Designing a minibinder against GrpE

A tryptophan, with its broad double ring, sits on a helical stretch of the target, the co-chaperone GrpE from the Patescibacteria group. The binder is a 64-residue minibinder with two helices.

Target sequence: MSDEEKNERQSVYENEPEENEPEQTDFELDETGGANQIRDKIKKLKEKLIKCGGEKQEYLTGWQRAQADFINYRKRQEEQMGEWLKMAEVGLVTELLLVLDTLDAVKNNLHSMLNVQVEEVDSIRKQLMDILSKRGLEEIKAVGEKFSPEFHEAIEQVEAGEEEGVITEEAQKGYLLNGRVIRTSKVKVAK

Starting binder: SFLFEILIELAERLPKKLKKKIKDIEDDDDDDDDDDDKKRKVIKQLRKIIRRLRKVEVKLKRAQ

Co-folded model of the target and the binder:
């Protein structure tokens, strides 16, 4: 069979110097005259094949591990991105809480002067609160409730004739966002 | 997320409503001096809200 001489000039330049294995053919019968040389060649080829199979398995195992690591990395990054988005939303909602506070102050000032002028400011506050409440913003209940440090910050104790620890006045509204307290209510409590 | 889109709409729309309310208060020719001081405070507070909403709008559009 042709052994092509190939020697393709081997492109002198570069080829990888691998172990040179003589040509291999599909021999129907063993070459009895050179049996020792053929057996040694077959043994060497079998050893190389086993080594190659082992290396293939190592690469497959490594690839599978790398793929699993990438999937786990992606899961961690998706979770971290979710936390970053929640923090950004809290920051933006917190800025809007200050807007709500100022609208409440404006409404109270207008109410003490002229009732009819309150309606437009009240409508704006309601629109803002309606949209935010659909996205998880809730006002913390304060007046008439029992003081709870989780939800309220006591700024003053007053004589009010109520049971001790009951909230009598709310100085600043507190809010929950998606069940989490993002700002406590500032309240006055009965002593 | 969906909250960002809603907040952008609010940050664009509400300043316009508030400027209209400021104009309505400024155009009121009530000569009561107590009311003038309260009007001034209200207008100042409304302008503060407008500045904050504009700041929020810029932050939201930058985050897109």
């Amino acid at each position: 069979m042709s052994d092509e001489e190939k020697n393709e000039r081997q492109s002198v330049y570069e080829n990888e110097p691998e172990e040179n294995e003589p040509e291999q053919t599909d021999f129907e019968l063993d070459e009895t005259g050179g049996a020792n040389q053929i057996r040694d060649k077959i043994k060497k080829l079998k050893e190389k094949l086993i080594k190659c199979g082992g290396e293939k398995q190592e690469y497959l195992t490594g690839w599978q591990r790398a793929q699993a690591d990438f999937i786990n990395y992606r899961k961690r990054q998706e979770e971290q991105m979710g936390e970053w988005l929640k923090m950004a939303e809290v920051g933006l909602v917190t800025e809007l809480l200050l807007v709500l506070d100022t609208l409440d102050a404006v409404k109270n000032n207008l109410h003490s002067m002229l009732n009819v002028q309150v309606e437009e400011v009240d409508s704006i506050r309601k629109q803002l609160m309606d949209i935010l409440s659909k996205r998880g913003l809730e006002e913390i209940k304060a007046v008439g409730e029992k003081f709870s440090p989780e939800f309220h910050e006591a700024i003053e104790q007053v004589e009010a004739g109520e049971e001790e620890g009951v909230i009598t006045e709310e100085a600043q509204k507190g809010y929950l966002l998606n069940g989490r307290v993002i700002r406590t209510s500032k309240v006055k409590v009965a002593k | 997320s969906f909250l960002f889109e809603i907040l952008i709409e609010l940050a664009e729309r509400l300043p316009k409503k508030l400027k209209k309310k400021i104009k309505d208060i400024e155009d009121d020719d009530d000569d009561d001096d107590d009311d003038d001081d309260k009007k001034r405070k209200v207008i100042k507070q409304l302008r503060k809200i407008i500045r904050r909403l504009r700041k929020v709008e810029v932050k939201l559009k930058r985050a897109q």

All structures and binding effects here come from computation, not experiment. Each step alters the reference, meaning the best design so far, and is compared with it. Substitutions are always in the binder.

Step 1. Problem: Is there any binding benefit from Val42Lys with Leu60Met, both in helix 2? Solution: None; the pair is a predicted liability. One substitution adds a charge and the other a more flexible nonpolar chain. Neither the start nor the variant docks convincingly, so contacts cannot explain the decline. The start remains the reference.

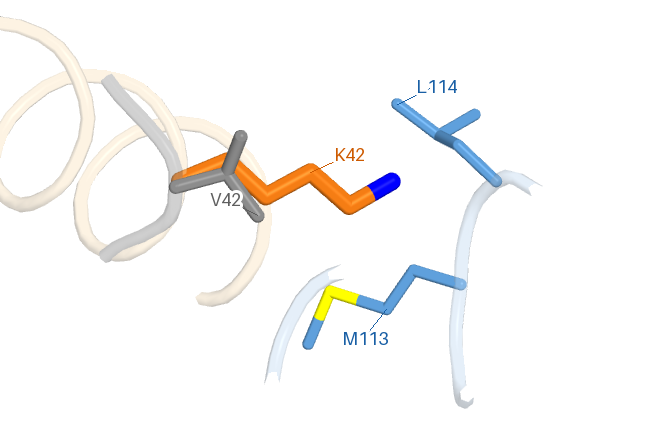
Val42Lys near target Met113 and Leu114, with the old binder laid onto the new pose, the old side chain gray, the new one orange and target residues blue. Dashes in these pictures mark polar contacts in a single prediction; some don't hold up in repeat predictions, and the text doesn't count them.

Step 2. Problem: Estimate whether Leu3Phe, in helix 1, improves, impairs or maintains binding. Solution: It likely improves binding. The binder, previously without a reliable placement, now settles with Phe3 against target Glu89, Leu132 and Arg135. The ring plausibly suits the leucine and the hydrocarbon stems of the charged residues. This variant becomes the reference.

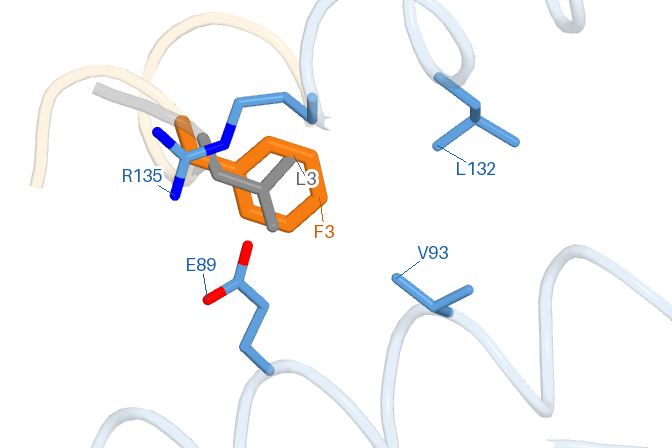
Leu3Phe with target Glu89, Val93, Leu132 and Arg135.

Step 3. Problem: Does Phe3Tyr, at the same site, leave the target bound more firmly? Solution: No, less firmly, by prediction. The contacts with target Glu89, Leu132 and Arg135 give way to an uncertain docking. Tyrosine adds only a hydroxyl, which may be hard to accommodate where the rigid ring lies. Phe3 stays.

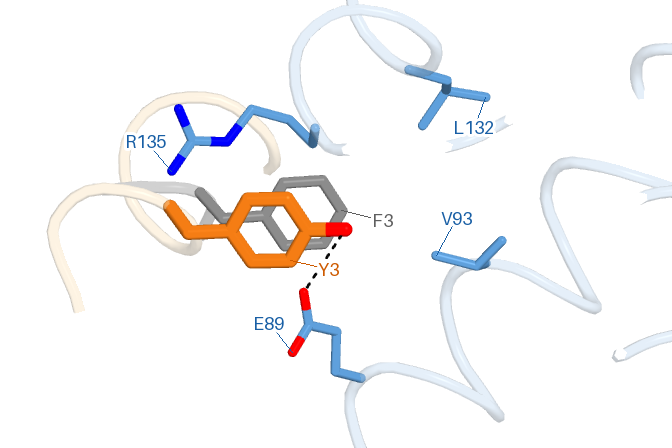
Phe3Tyr with target Glu89, Val93, Leu132 and Arg135.

Step 4. Problem: Does binding gain from Leu53Trp with Lys59Met, in helix 2? Solution: No predicted benefit, and no harm. Trp53 keeps the leucine's contact with target Val99 and also reaches Leu96 and Leu128. Met59 trades a salt bridge to target Glu95 for contact with Gly91, Leu92 and Glu95. Binder Val56 gains target Leu96, while binder Gln45 loses Thr102. Added nonpolar contact may simply offset the losses. Neither substitution is kept.

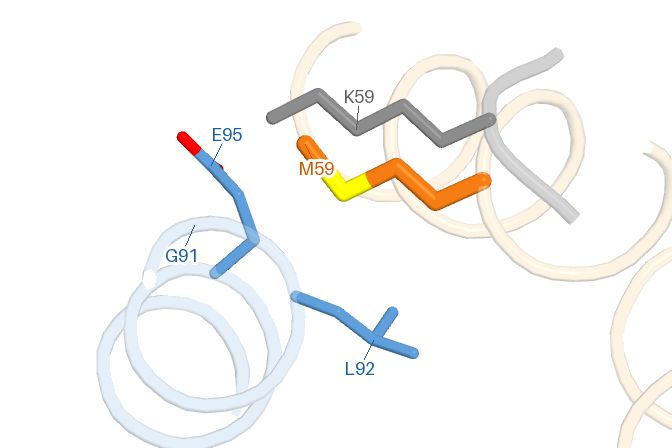
Lys59Met with target Gly91, Leu92 and Glu95.

Step 5. Problem: Do Lys17His in helix 1 and Gln45Phe in helix 2 together improve, impair or maintain binding? Solution: They likely impair it severely. In the reference, Lys17 rests on target Ile124, while Gln45 touches Thr102 and Val106 and hydrogen-bonds to Asn109. The variant has no dependable placement. Phenylalanine cannot make that hydrogen bond, but either substitution could be responsible, and both are dropped.

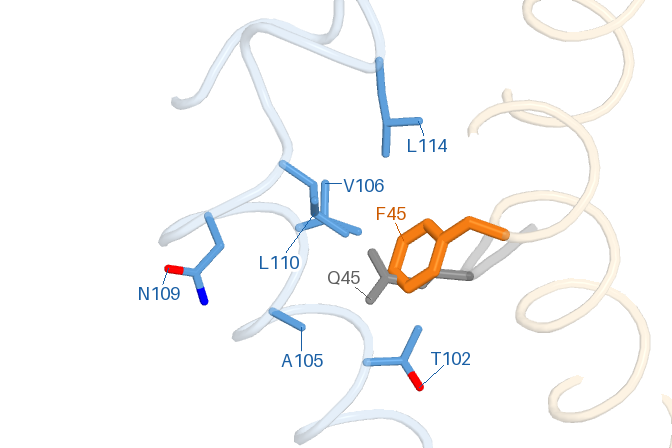
Gln45Phe with target Thr102, Ala105, Val106, Asn109, Leu110 and Leu114.

Step 6. Problem: Is the target held more firmly after Lys21Val, in helix 1? Solution: Yes, far more firmly in the model. Val21 still touches target Glu120, though the lysine's salt bridge is gone, as is the one from binder Lys59 to Glu95. Binder Asp24 no longer sits close to the like charge of Glu120, and both it and Ile25 now meet target Gln117. A compact side chain seems to let the helix seat better, outweighing the lost charge pairs. This is the new reference.

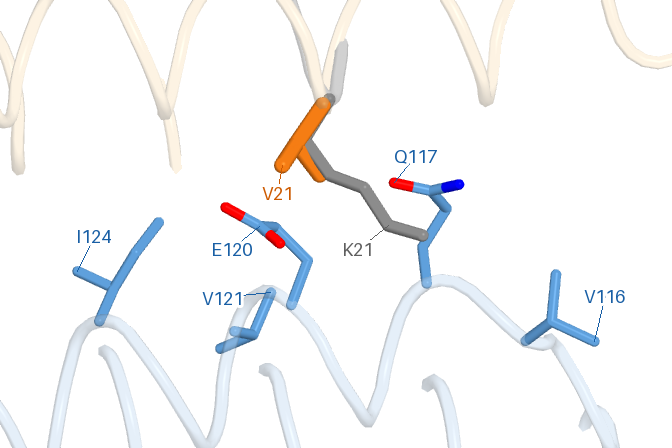
Lys21Val with target Val116, Gln117, Glu120, Val121 and Ile124.

Step 7. Problem: Is there any benefit from Val42Asn, in helix 2? Solution: None; it is a large predicted liability. Val42 lies against target Asn109 and Leu110, whereas Asn42 touches Val106 instead. Binder Gln45 loses its hydrogen bond to Asn109, Lys38 leaves Met113, and Asp24 moves from Gln117 back toward Glu120. The return of the Lys59 salt bridge does not compensate. A polar amide probably fits poorly beside the target's leucine, so Val42 stays.

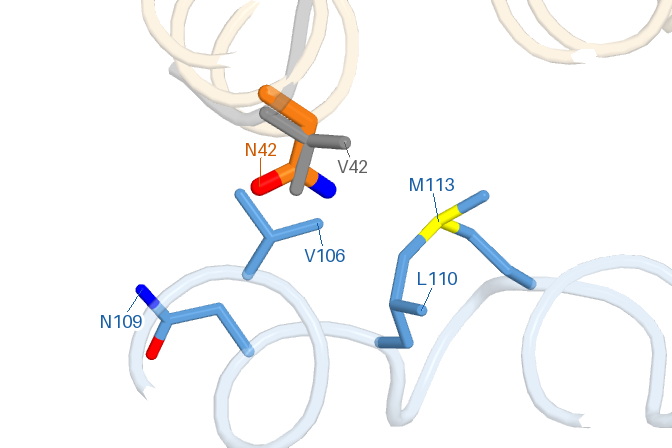
Val42Asn with target Val106, Asn109, Leu110 and Met113.

Step 8. Problem: Estimate the effect on binding of Leu46Phe, one turn further along helix 2. Solution: It likely impairs binding greatly. Leu46 sits against target Val106, but with Phe46 the binder finds no convincing position. Both side chains are hydrophobic, so the ring's size or shape is the probable obstacle. The reference stands.

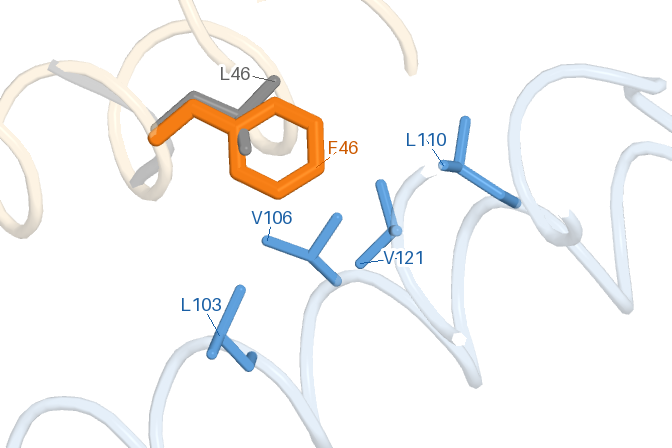
Leu46Phe, with the variant laid onto the earlier design's pose, near target Leu103, Val106, Leu110 and Val121.

Step 9. Problem: Do Val42Ala and Leu46Lys, at those same helix 2 sites, give a firmer hold? Solution: No, a far weaker one is predicted. The original residues cover target Val106, Asn109 and Leu110, and without them the docking becomes unreliable. Alanine offers less surface, and lysine brings charge to a largely nonpolar patch. Either could do the damage, and neither is kept.

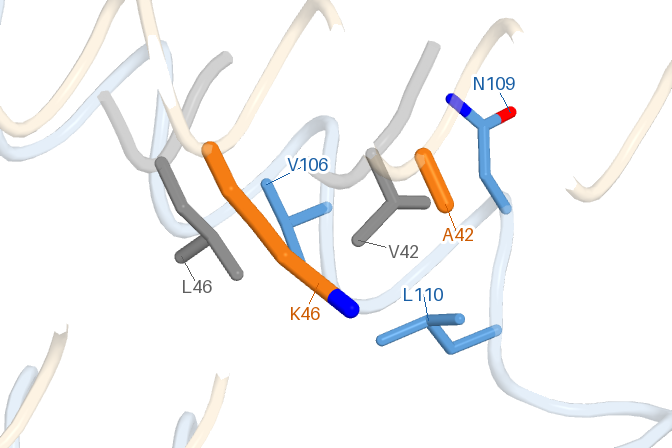
Val42Ala and Leu46Lys with target Val106, Asn109 and Leu110.

Step 10. Problem: Does Asp24Ala, in helix 1, bring any binding benefit? Solution: The prediction shows neither benefit nor harm. Alanine touches target Gln117 just as aspartate does. With Asp24 already clear of target Glu120 in this reference, there may be little repulsion left to remove. Asp24 remains.

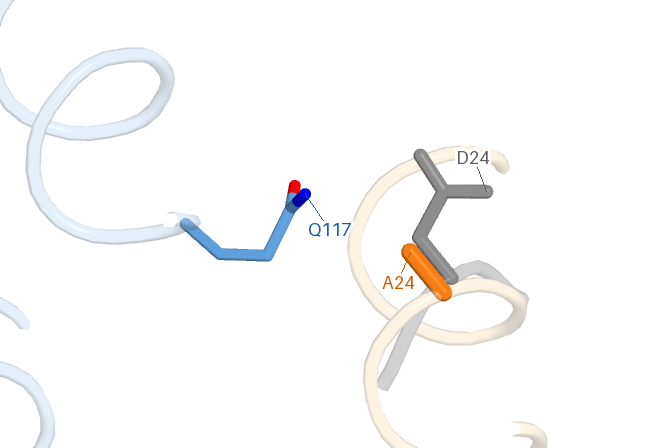
Asp24Ala with target Gln117.

Step 11. Problem: Does Ile49Asp, in helix 2, improve, impair or maintain binding? Solution: It likely impairs it sharply. Ile49 contacts target Thr102 and Leu103. Asp49 hydrogen-bonds to Thr102 and touches Val99, but loses Leu103. Binder Arg52 and Val56 gain target Glu95, while Asp24 and Ile25 leave Gln117, Lys39 leaves Met113, and Asp24 again nears Glu120. A hydrogen bond apparently cannot repay the cost of placing a charge among nonpolar residues. Ile49 stays.

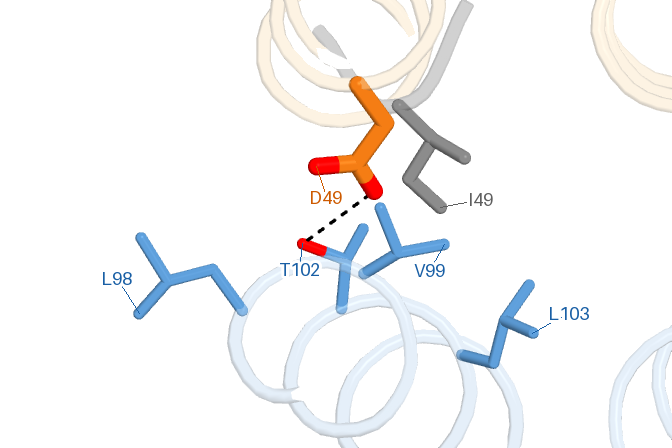
Ile49Asp with target Leu98, Val99, Thr102 and Leu103.

Step 12. Problem: Is the target bound more firmly with Phe3Lys, in helix 1? Solution: No, about as firmly, by prediction. Phe3 leans on target Arg135 in this reference, and Lys3 only grazes it. Meanwhile binder Leu7 gains target Ile131, and binder Lys59 gains Leu92. The ring is evidently dispensable in this background. A flexible lysine may turn toward solvent in a way the tyrosine of step 3 cannot, although the references differ. Phe3 is retained.

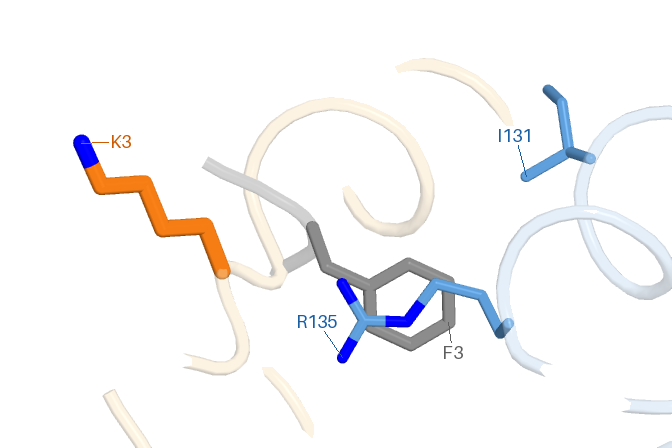
Phe3Lys with target Ile131 and Arg135.

Step 13. Problem: Is there any benefit from Leu14Ala in helix 1 with Ala63Leu in helix 2? Solution: Yes, a predicted benefit. Ala14 keeps the leucine's contact with target Ile124. Ala63 has no lasting contact, but Leu63 reaches target Lys86, Met87 and Val90. Binder Ser1 now hydrogen-bonds to target Glu83, and Phe3 meets Glu83 and Trp84. In exchange, binder Lys17 loses Ile124 and its hydrogen bond to Gln127, and Asp24 loses Gln117. Wider nonpolar coverage could explain the gain, but neither substitution is tested alone. Both enter the reference.

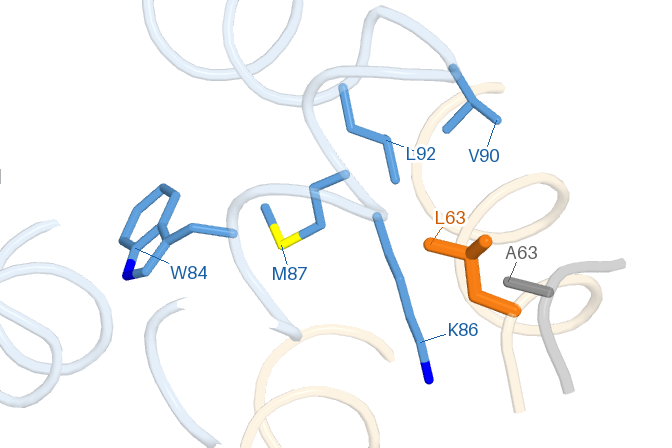
Ala63Leu with target Trp84, Lys86, Met87, Val90 and Leu92.

Step 14. Problem: Estimate how Ile6Leu, in helix 1, affects binding. Solution: It likely maintains binding. Both isomers rest on target Ile131, suggesting that this contact is indifferent to where the side chain branches. The reference keeps Ile6.

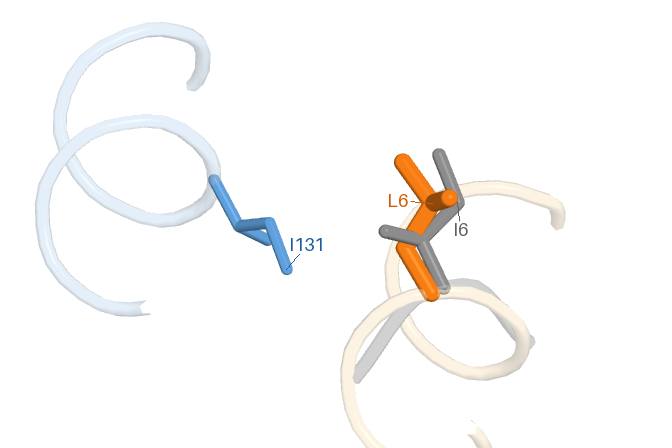
Ile6Leu with target Ile131.

Step 15. Problem: Does Leu53Val, in helix 2, leave the target more firmly bound? Solution: No, less firmly in the model. Val53 still touches target Val99, and binder Leu7 gains Leu96. However, Ser1 loses its hydrogen bond to Glu83, and Phe3 loses Glu83 and Trp84. The shorter side chain may shift how the binder sits; the larger tryptophan is tolerated in step 4, albeit alongside another substitution. Leu53 stays.

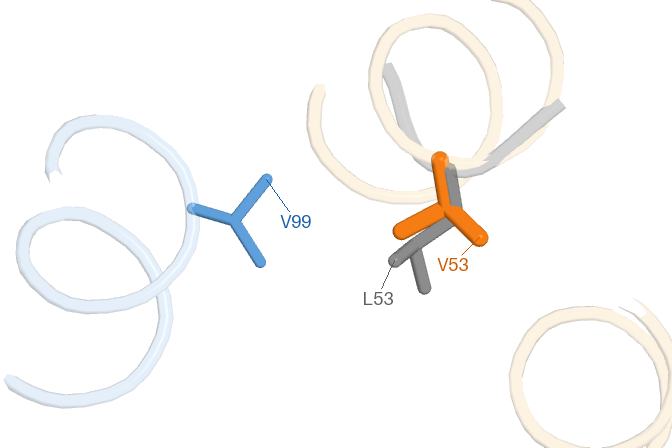
Leu53Val with target Val99.

The best design overall comes from step 13 and carries Leu3Phe, Leu14Ala, Lys21Val and Ala63Leu. Its predicted binding is far better than that of the start, and its interface is modelled with confidence.

Final binder: SFFFEILIELAERAPKKLKKVIKDIEDDDDDDDDDDDKKRKVIKQLRKIIRRLRKVEVKLKRLQ

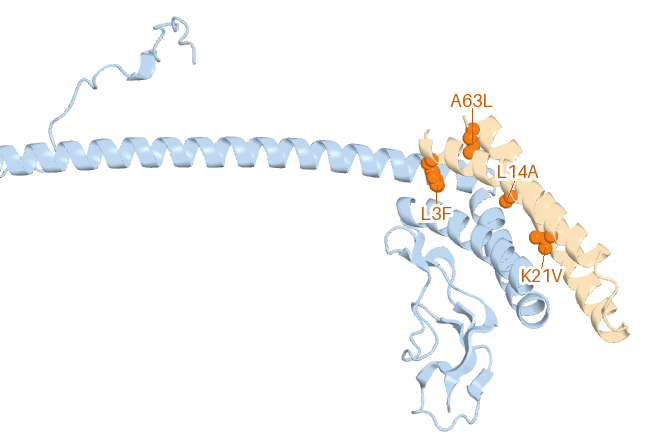
The whole final complex, with the target pale blue, the binder pale orange and side chains that differ from the start as orange spheres.

What does this target want? The predictions favor a mostly aliphatic face on binder helix 2: Val42 against target Asn109 and Leu110, Leu46 against Val106, Ile49 against Thr102 and Leu103, and Leu53 against Val99. Binder Val56, Leu60 and Leu63 extend that face toward target Leu92 and Met87. On helix 1, they favor a compact nonpolar residue at 21, near target Gln117 and Glu120, with Ile6, Leu7 and Leu10 covering Ile131. Phe3 fits by target Trp84 and Leu132, though positions 3, 6 and 24 allow some variation.

Polar contacts complete the modelled interface, including binder Gln45 with target Asn109, Lys17 with Glu120, and Arg52 and Lys55 with Glu95, but their individual worth is untested. The predictions argue against tyrosine at 3, lysine at 21, asparagine at 42, phenylalanine at 46, aspartate at 49 and valine at 53. On this surface, a well-fitted nonpolar side chain appears to count for more than an extra hydrogen bond or salt bridge.